User: What surface does this 65-residue minibinder cover on its target, a restriction endonuclease from Acinetobacter?

Target sequence: MNEVYECTDLEDRITLLKNIDNVDTDNYLVDEQKDYHEYESIVSNMFEILGWDTLITPKSGDQGADIIIEKYNMKFVVQCKLYSQPVGNKAVQEVIAAKGFYEAFGAIVVTNNDYTKSARQLAESHSVILLHDSQIFEWNNIFDES

Starting binder: MSKEELKKILKELDEIREILSKLISKAMWERGKNPEAIKPILKELIKTAKAVNKAYDEVKKALAQ

A model of the two together, with the target as the first chain:
């Protein structure tokens, strides 16, 4: 029996969103490797709750995407970066390659942190969407309202 | 229509998809600066992308038969 918490109900989602908005390194000690695996699942669940078909990519065939999402015949490759330092060019380069490999409509990086100036410049020139994880719901609403 | 013509249409639709992806990404970048002006533009771009993707899928289906 899987007793992995199905506490992905409204209370858990509200708590998660508040914690993401309120993350402070002084008040928060987290095992970075454990949290990275949970982070991919959390981000994937956010998209799934919003109605996207989601697939976490296999580790043994990593082509630069952690998650593939699809809605309205628009496939996006997603790279997740949990806080350890500002997200740089490497994440953007990886998701560009993943977009080509998966023949996706677009590419997204999601992080709990900021992006370097060079990452933003590279993303803009290659049409990569940069999101903070708190922006996922707003980003989705743009698609649903169109 | 011949397979050659369908392949050409598919390639041209793919170029349109790339342009729309760039425009949508650019509008997403700009929305923080001027959300009132950008939001309706972004909505129309996404609506257009949905329509082009349907056409793309139909051409792919025709090629696969």
């Amino acid at each position: 029996m899987n007793e992995v918490y199905e506490c992905t109900d409204l209370e858990d989602r509200i708590t998660l969103l508040k914690n993401i908005d309120n993350v402070d390194t002084d008040n928060y000690l987290v095992d970075e490797q454990k949290d990275y695996h949970e982070y991919e699942s959390i981000v994937s669940n956010m998209f799934e709750i919003l109605g996207w078909d989601t697939l976490i990519t296999p580790k043994s065939g990593d082509q630069g995407a952690d998650i593939i999402i699809e809605k309205y015949n628009m496939k996006f490759v997603v790279q997740c970066k949990l806080y350890s330092q500002p997200v740089g060019n490497k994440a953007v380069q990886e998701v560009i390659a993943a977009k080509g490999f998966y023949e996706a409509f677009g590419a997204i990086v999601v992080t709990n942190n900021d992006y370097t100036k060079s990452a933003r410049q590279l993303a803009e020139s290659h049409s990569v969407i940069l999101l903070h994880d708190s922006q996922i719901f707003e980003w989705n609403n743009i698609f649903d309202e169109s | 229509m011949s397979k050659e013509e369908l392949k050409k249409i598919l390639k041209e639709l793919d170029e349109i998809r790339e342009i729309l992806s760039k425009l949508i990404s650019k509008a997403m970048w700009e929305r923080g600066k001027n959300p009132e002006a950008i939001k309706p533009i972004l909505k129309e771009l996404i609506k257009t992308a949905k329509a082009v993707n349907k056409a793309y899928d139909e051409v792919k289906k025709a090629l696969a038969q």

Model: Its two helices cover a hydrophobic patch with polar edges. The first lies against target F105, S127 and W139, reaching K99 and E124 at either side. The second meets target I142, F143 and S146, and the loop holding Y72 and N73. All structures and outcomes here are computed, not measured, with each change judged from a predicted interface.

User: Does W29Y+D57K favour or disfavour binding?

Model: It favours predicted binding and becomes the running best. On the binder's first helix, W29 rests against target R120, A123, E124 and L130, while the smaller tyrosine keeps only E124. On the second, D57 hydrogen-bonds to target N73, while lysine finds no steady partner. These sparser contacts don't explain the gain, and neither change can be credited alone.

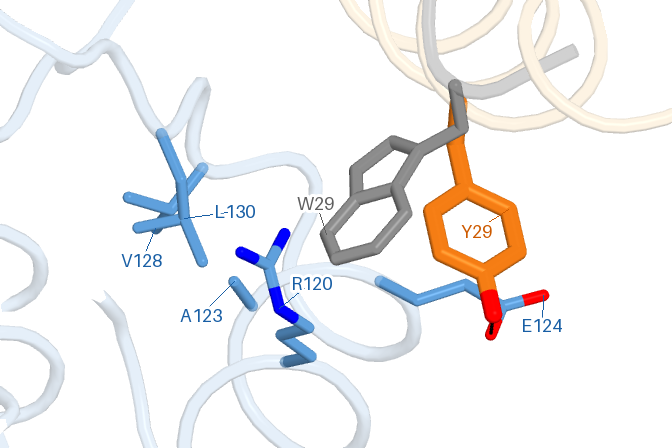
W29Y beside target R120, A123, E124, V128 and L130, with the old side chain gray, the new one orange and target residues blue. The close-ups each come from a single predicted structure, whose polar contacts are dashed; the text follows the consensus of the predictions, so the two can differ.

User: What's N53A likely to do to binding?

Model: Likely enhance it, so it is carried forward. Binder N53, on the second helix, hydrogen-bonds to the backbone of target Y72 and leans on N73. Alanine keeps just the N73 contact. Perhaps that hydrogen bond doesn't repay the cost of stripping water from the amide.

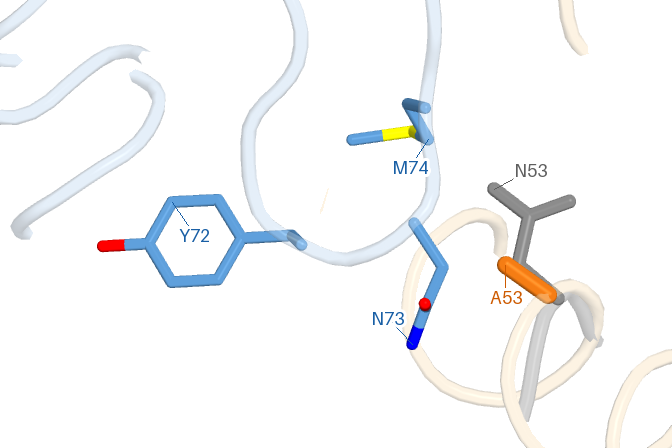
N53A near target Y72, N73 and M74, with the old binder laid onto the new pose.

User: Is A64G harmful or helpful to the complex?

Model: Neither; it is predicted to be roughly neutral, and the running best keeps alanine. Position 64 sits at the binder's C-terminal end, where neither residue steadily contacts the target. Glycine tends to loosen helices, but probably costs little so near the tip.

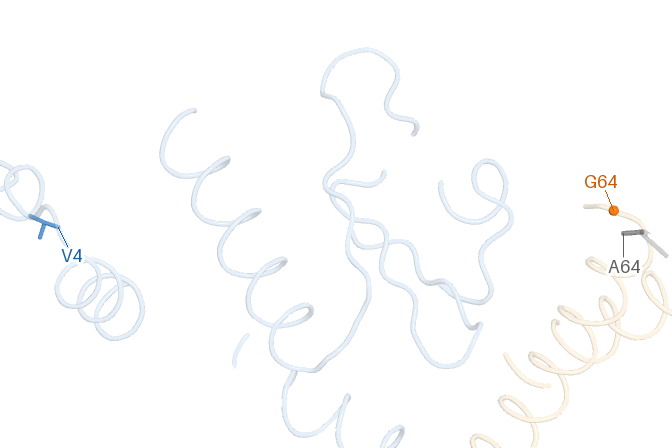
A64G, shown with target V4.

User: If I order the E18D mutant, should I expect better or worse binding than the running best?

Model: Neither, it's predicted to be about the same, so E18 stays. This first-helix glutamate forms a salt bridge with target K99, which the shorter aspartate doesn't maintain. Meanwhile, binder K43 gains a bridge to target E145. That may compensate, or a negative charge near K99 may be enough.

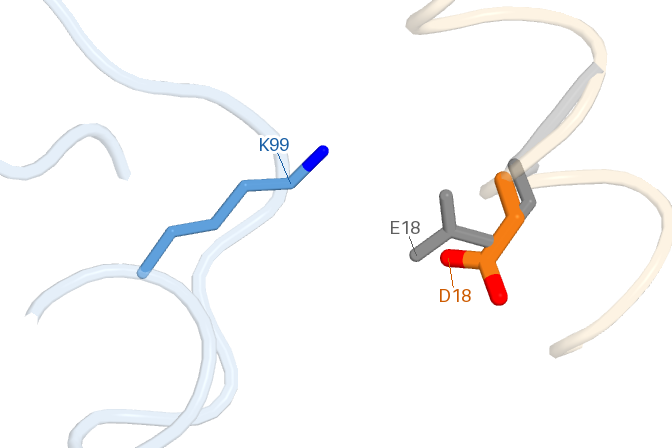
E18D beside target K99.

User: Gain, loss or no change from K47Y?

Model: Essentially no change in predicted binding, and the running best stands. K47, on the binder's second helix, only grazes target S146. Tyrosine settles against it, but a small polar residue at the chain's end presumably offers a ring little to bury.

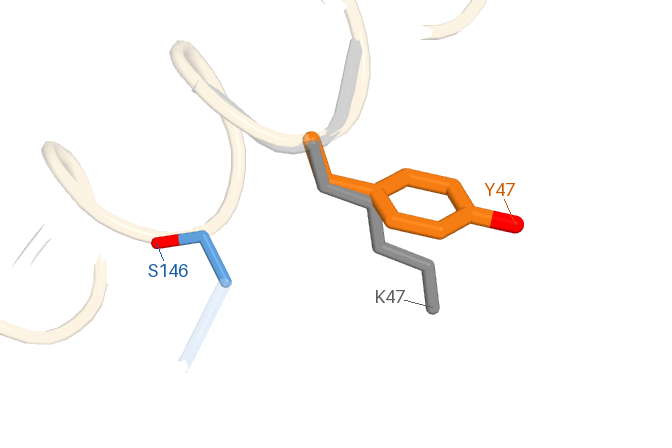
K47Y beside target S146.

User: Does the M28K+K57R mutant lose affinity?

Model: Yes, predicted affinity falls sharply, and both changes are dropped. In the running best, first-helix M28 nestles against target I129 and W139, while K57 just brushes target N73. The mutant cannot be placed reliably, so its contacts are unknown. Putting a charge among hydrophobic side chains is the likelier problem, although M28K isn't tested alone.

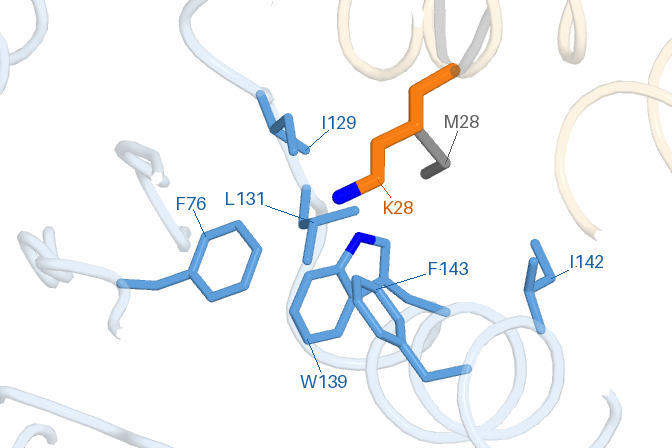
M28K laid onto the earlier design's pose, among target F76, I129, L131, W139, I142 and F143.

User: Comment on whether E18L favours or disfavours binding.

Model: It disfavours predicted binding and isn't kept. The binder's salt bridge to target K99 gives way to a glancing contact from leucine. Since aspartate is tolerated without a steady bridge, the loss may reflect removing the negative charge more than breaking that particular pairing.

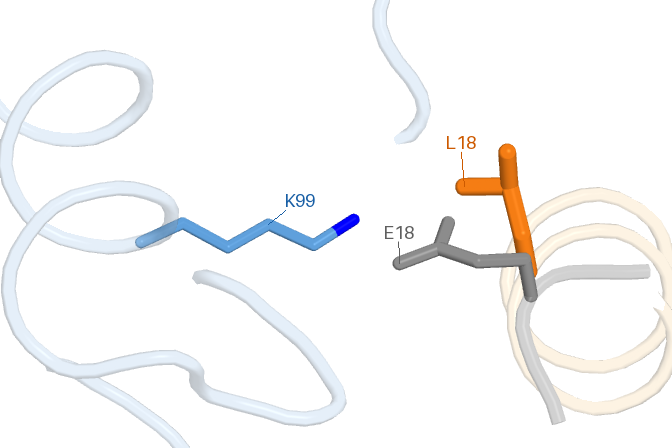
E18L beside target K99.

User: What's A49N+K60R likely to do?

Model: Likely diminish binding greatly, so the running best is unchanged. Both positions lie on the binder's second helix, where A49 sits against target F105 and K60 has no steady partner. No trustworthy arrangement emerges for the mutant. A larger, polar asparagine may fit poorly against the ring, though a contribution from K60R can't be excluded.

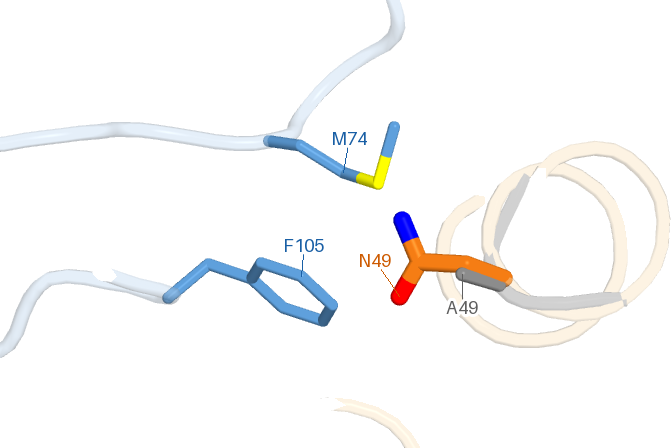
A49N laid onto the earlier design's pose, near target M74 and F105.

User: Is K50F+K60Y harmful or helpful?

Model: Very harmful in the prediction, and neither change is kept. Binder K50, on the second helix, lies along target Y72 and hydrogen-bonds to the backbone of F143 and S146, whereas K60 makes no lasting contact. The mutant's placement is too uncertain to read. Phenylalanine's side chain cannot donate those hydrogen bonds, which makes K50F the main suspect without proving it responsible.

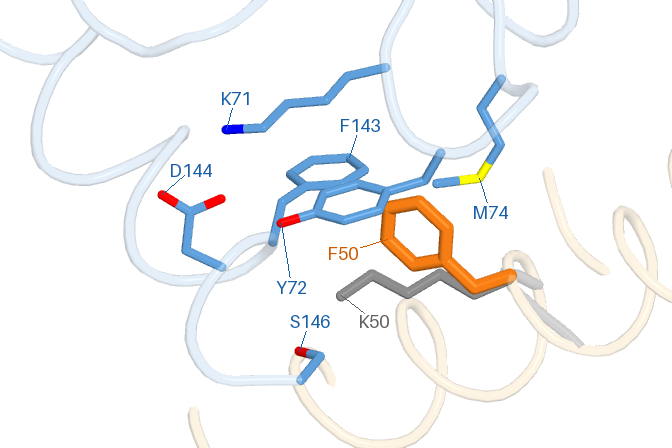
K50F laid onto the earlier design's pose, near target K71, Y72, M74, F143, D144 and S146.

User: Would K22F+Y29W bind better or worse than the running best?

Model: Worse; predicted binding drops, so K22 and Y29 stay. On the binder's first helix, K22 rests on target S127, which phenylalanine hardly reaches. W29 recovers target R120, A123 and L130 alongside E124, and hydrogen-bonds to the V128 backbone. Again the design with tryptophan at 29 fares worse despite its broader contacts, though neither comparison isolates that position.

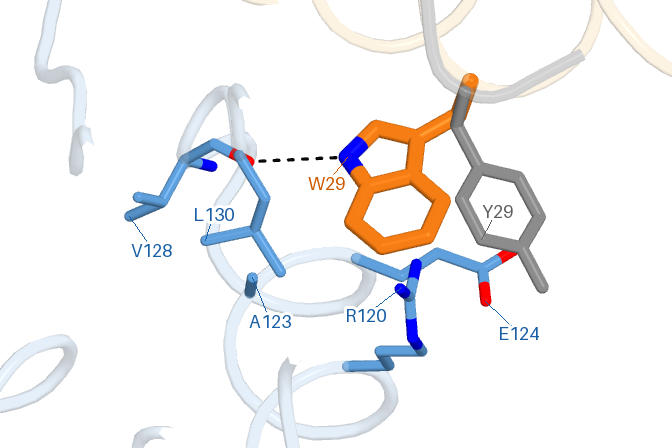
Y29W among target R120, A123, E124, V128 and L130.

User: Gain, loss or no change from S21F+M28F+I46W?

Model: A predicted loss, so none is adopted. First-helix S21 touches target F105 and hydrogen-bonds to its backbone; phenylalanine gives up the bond and spreads over F76, F105, G106, S127 and I129. Binder F28 adds target L131 to methionine's I129 and W139. On the second helix, W46 keeps isoleucine's target partners I142 and F143, loses S146, and adds M74, F76 and W139.

Elsewhere, binder I24, R31 and A53 lose hold of target F105, I142 and N73, respectively. Three enlarged side chains together may crowd the interface and lift their neighbours away.

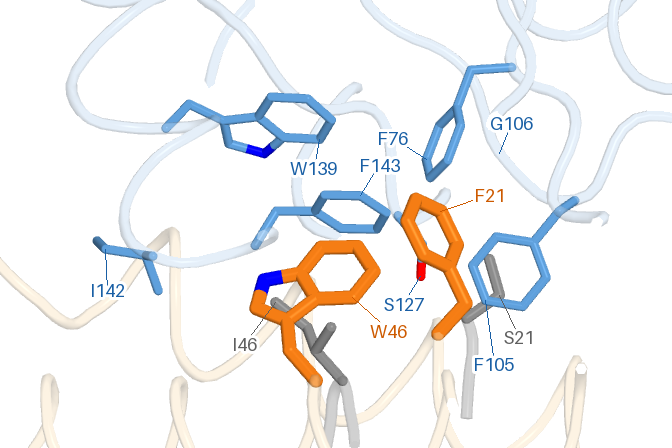
I46W and S21F among target F76, F105, G106, S127, W139, I142 and F143.

User: Does S21W+K57N lose affinity?

Model: No, it gains predicted affinity and becomes the running best. In place of serine's hold on target F105, binder W21 covers F76, F105, G106 and I129 and hydrogen-bonds to the S127 backbone. Tryptophan may suit this spot because it combines a broad hydrophobic face with a donor that phenylalanine lacks.

Binder N57 also sits against target N73 and hydrogen-bonds to it, where lysine only skims it, so either change could contribute. Binder Y29 gains a bond to the target's V128 backbone, while I24 leaves target F105.

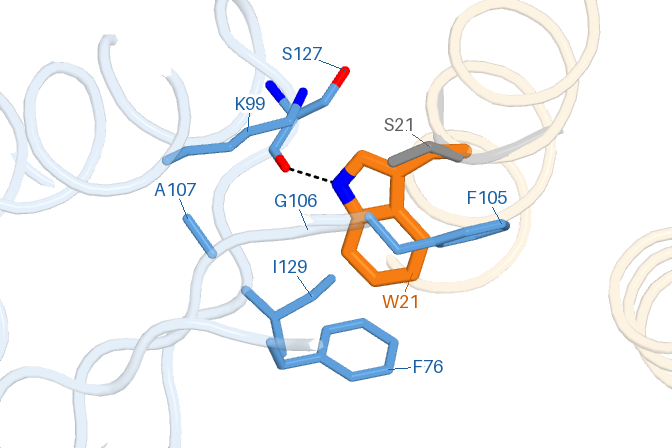
S21W among target F76, K99, F105, G106, A107, S127 and I129.

User: Does M28A+I46V favour or disfavour binding?

Model: It disfavours modelled binding, and both changes are discarded. Binder M28 now lies against target W139, I142 and F143, whereas alanine scarcely reaches I142. Valine at 46 keeps target I142 and F143 but loses S146. Binder Y29 also lets go of target E124 and V128. Shrinking both side chains probably leaves the hydrophobic patch underfilled.

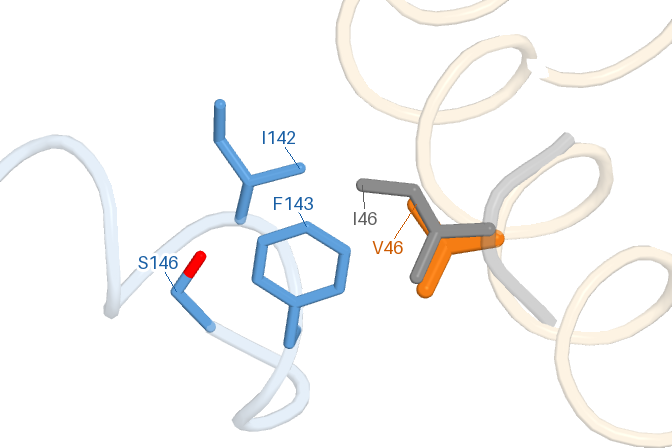
I46V beside target I142, F143 and S146.

User: What's E18M+K22R+K39Q likely to do to binding?

Model: Likely diminish it, so the running best holds. Methionine at binder position 18 loses the salt bridge to target K99. Position 22 only brushes target S127 with either side chain, and position 39, on the second helix, has no steady partner before or after. The missing negative charge is a plausible cause, consistent with E18L.

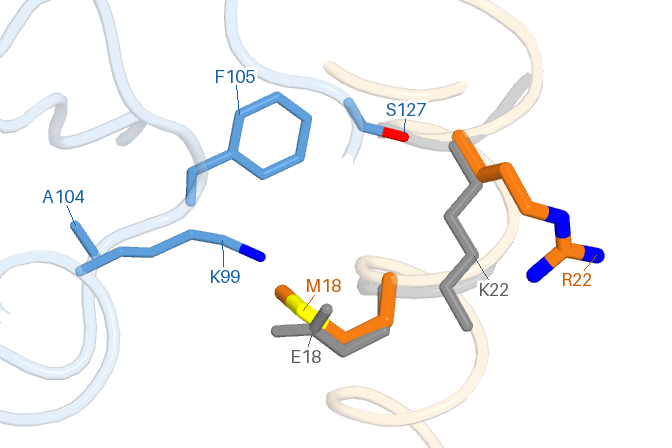
E18M and K22R near target K99, A104, F105 and S127.

User: Is A53E harmful or helpful?

Model: Neither; the prediction is roughly neutral, and alanine stays. Glutamate extends alanine's contact with target N73 to M74 and F105, and binder I24 regains F105. However, binder N57 loses its hydrogen bond and packing with target N73, so the gains and losses may cancel.

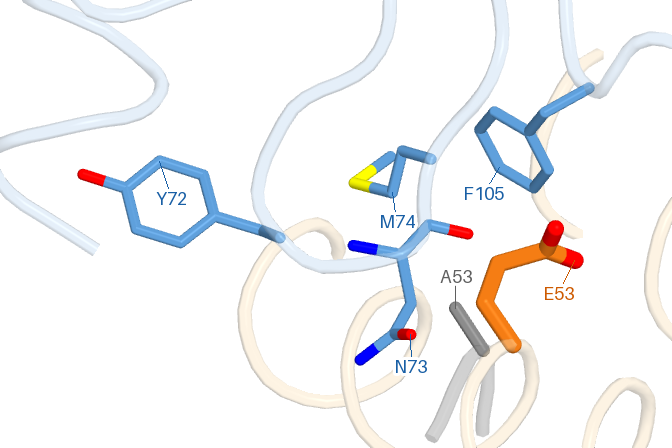
A53E near target Y72, N73, M74 and F105.

User: I'm considering ordering S25T. Does it bind better or worse than the running best?

Model: Better; predicted binding improves, and T25 is carried forward. Serine at this first-helix position rests on target S127. Threonine keeps that contact, hydrogen-bonds to S127 and reaches I129. Its extra methyl plausibly fills a small gap while orienting the hydroxyl. The gain comes even though binder N57 sits less snugly against target N73.

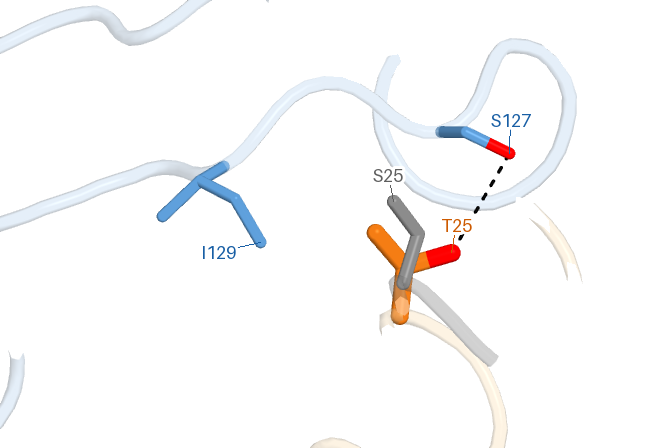
S25T beside target S127 and I129.

User: Gain, loss or no change from Y29R+K43R+N57T?

Model: No appreciable change is predicted, so none is kept. Binder R29 preserves tyrosine's contact with target E124 and adds a salt bridge to it. On the second helix, R43 trades lysine's contact with target S146 for a faint one with E145, and T57 loses asparagine's hydrogen bonds to target N73. Binder K54 also leaves N73, while K60 escapes the like charge of target K75. These effects may offset one another.

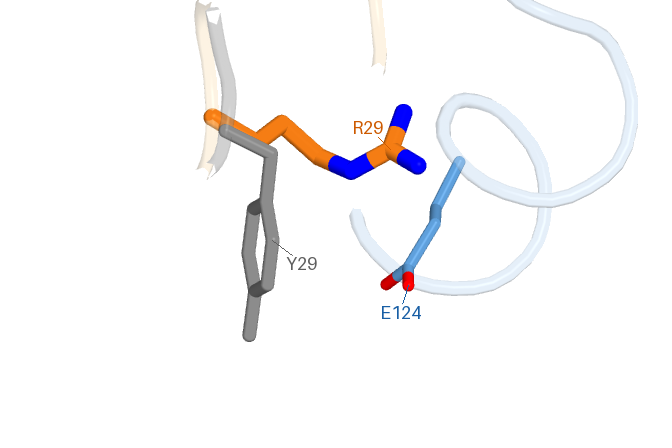
Y29R beside target E124.

User: Does the K22R+K43L+Y56W mutant lose affinity?

Model: No, it is predicted to gain affinity, and all three changes are kept. Binder R22, like lysine, only grazes target S127. L43 lies against target E145 as well as S146, and second-helix W56 settles onto target E103, which tyrosine hardly meets. Both may exploit the nonpolar stems of these glutamates.

Elsewhere, binder M28 regains target W139, K39 forms a salt bridge with target E145, and K50 bonds to the target's S146 backbone. Binder W21 loses a contact with target F143, and K60 is no longer close to target K75. No single change can take the credit.

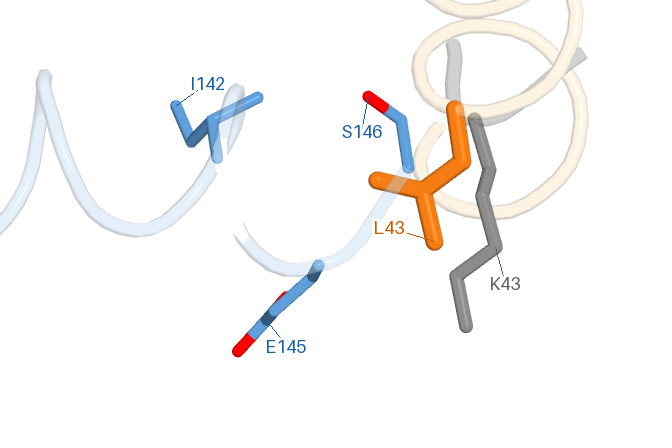
K43L beside target I142, E145 and S146.

User: Which design is best overall?

Model: That last mutant, whose predicted binding is far better than the starting binder's, with a confidently modelled interface. Relative to the start, it carries S21W+K22R+S25T+W29Y+K43L+N53A+Y56W+D57N.

Final binder: MSKEELKKILKELDEIREILWRLITKAMYERGKNPEAIKPILLELIKTAKAVAKAWNEVKKALAQ

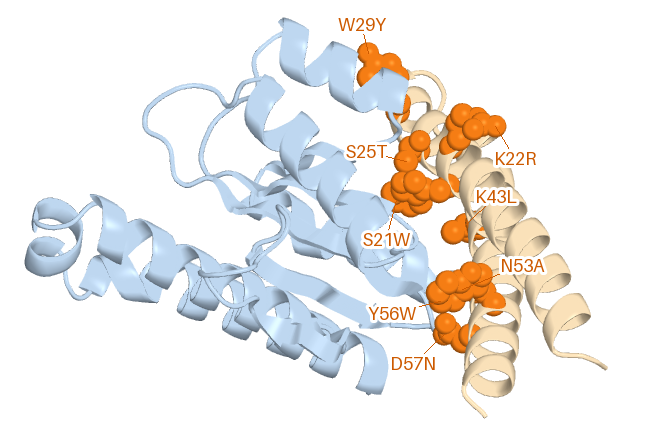
The whole final complex, with the target pale blue, the binder pale orange and side chains that differ from the start as orange spheres.

User: What does this target want from a binder?

Model: The predictions favour a hydrophobic centre filled with well-sized side chains: binder W21 over target F76, F105 and I129, M28 and I46 against target I142 and F143, and a small A49 against target F105. The clearest single gains come from threonine at binder position 25, beside target S127 and I129, and alanine replacing asparagine at 53, where glutamate is also tolerated.

Around the edge, they favour an acidic residue at binder position 18 near target K99, and designs in which K50 hydrogen-bonds to the target's backbone. Binder Y29, L43, W56 and N57 belong to improved designs, but their separate contributions remain unresolved.

They disfavour a hydrophobic residue at 18, shrinking 28 and 46 together, and making 21, 28 and 46 all aromatic. The steepest predicted losses accompany lysine at 28, asparagine at 49 and phenylalanine at 50, so these look best avoided, although each appears alongside a second change.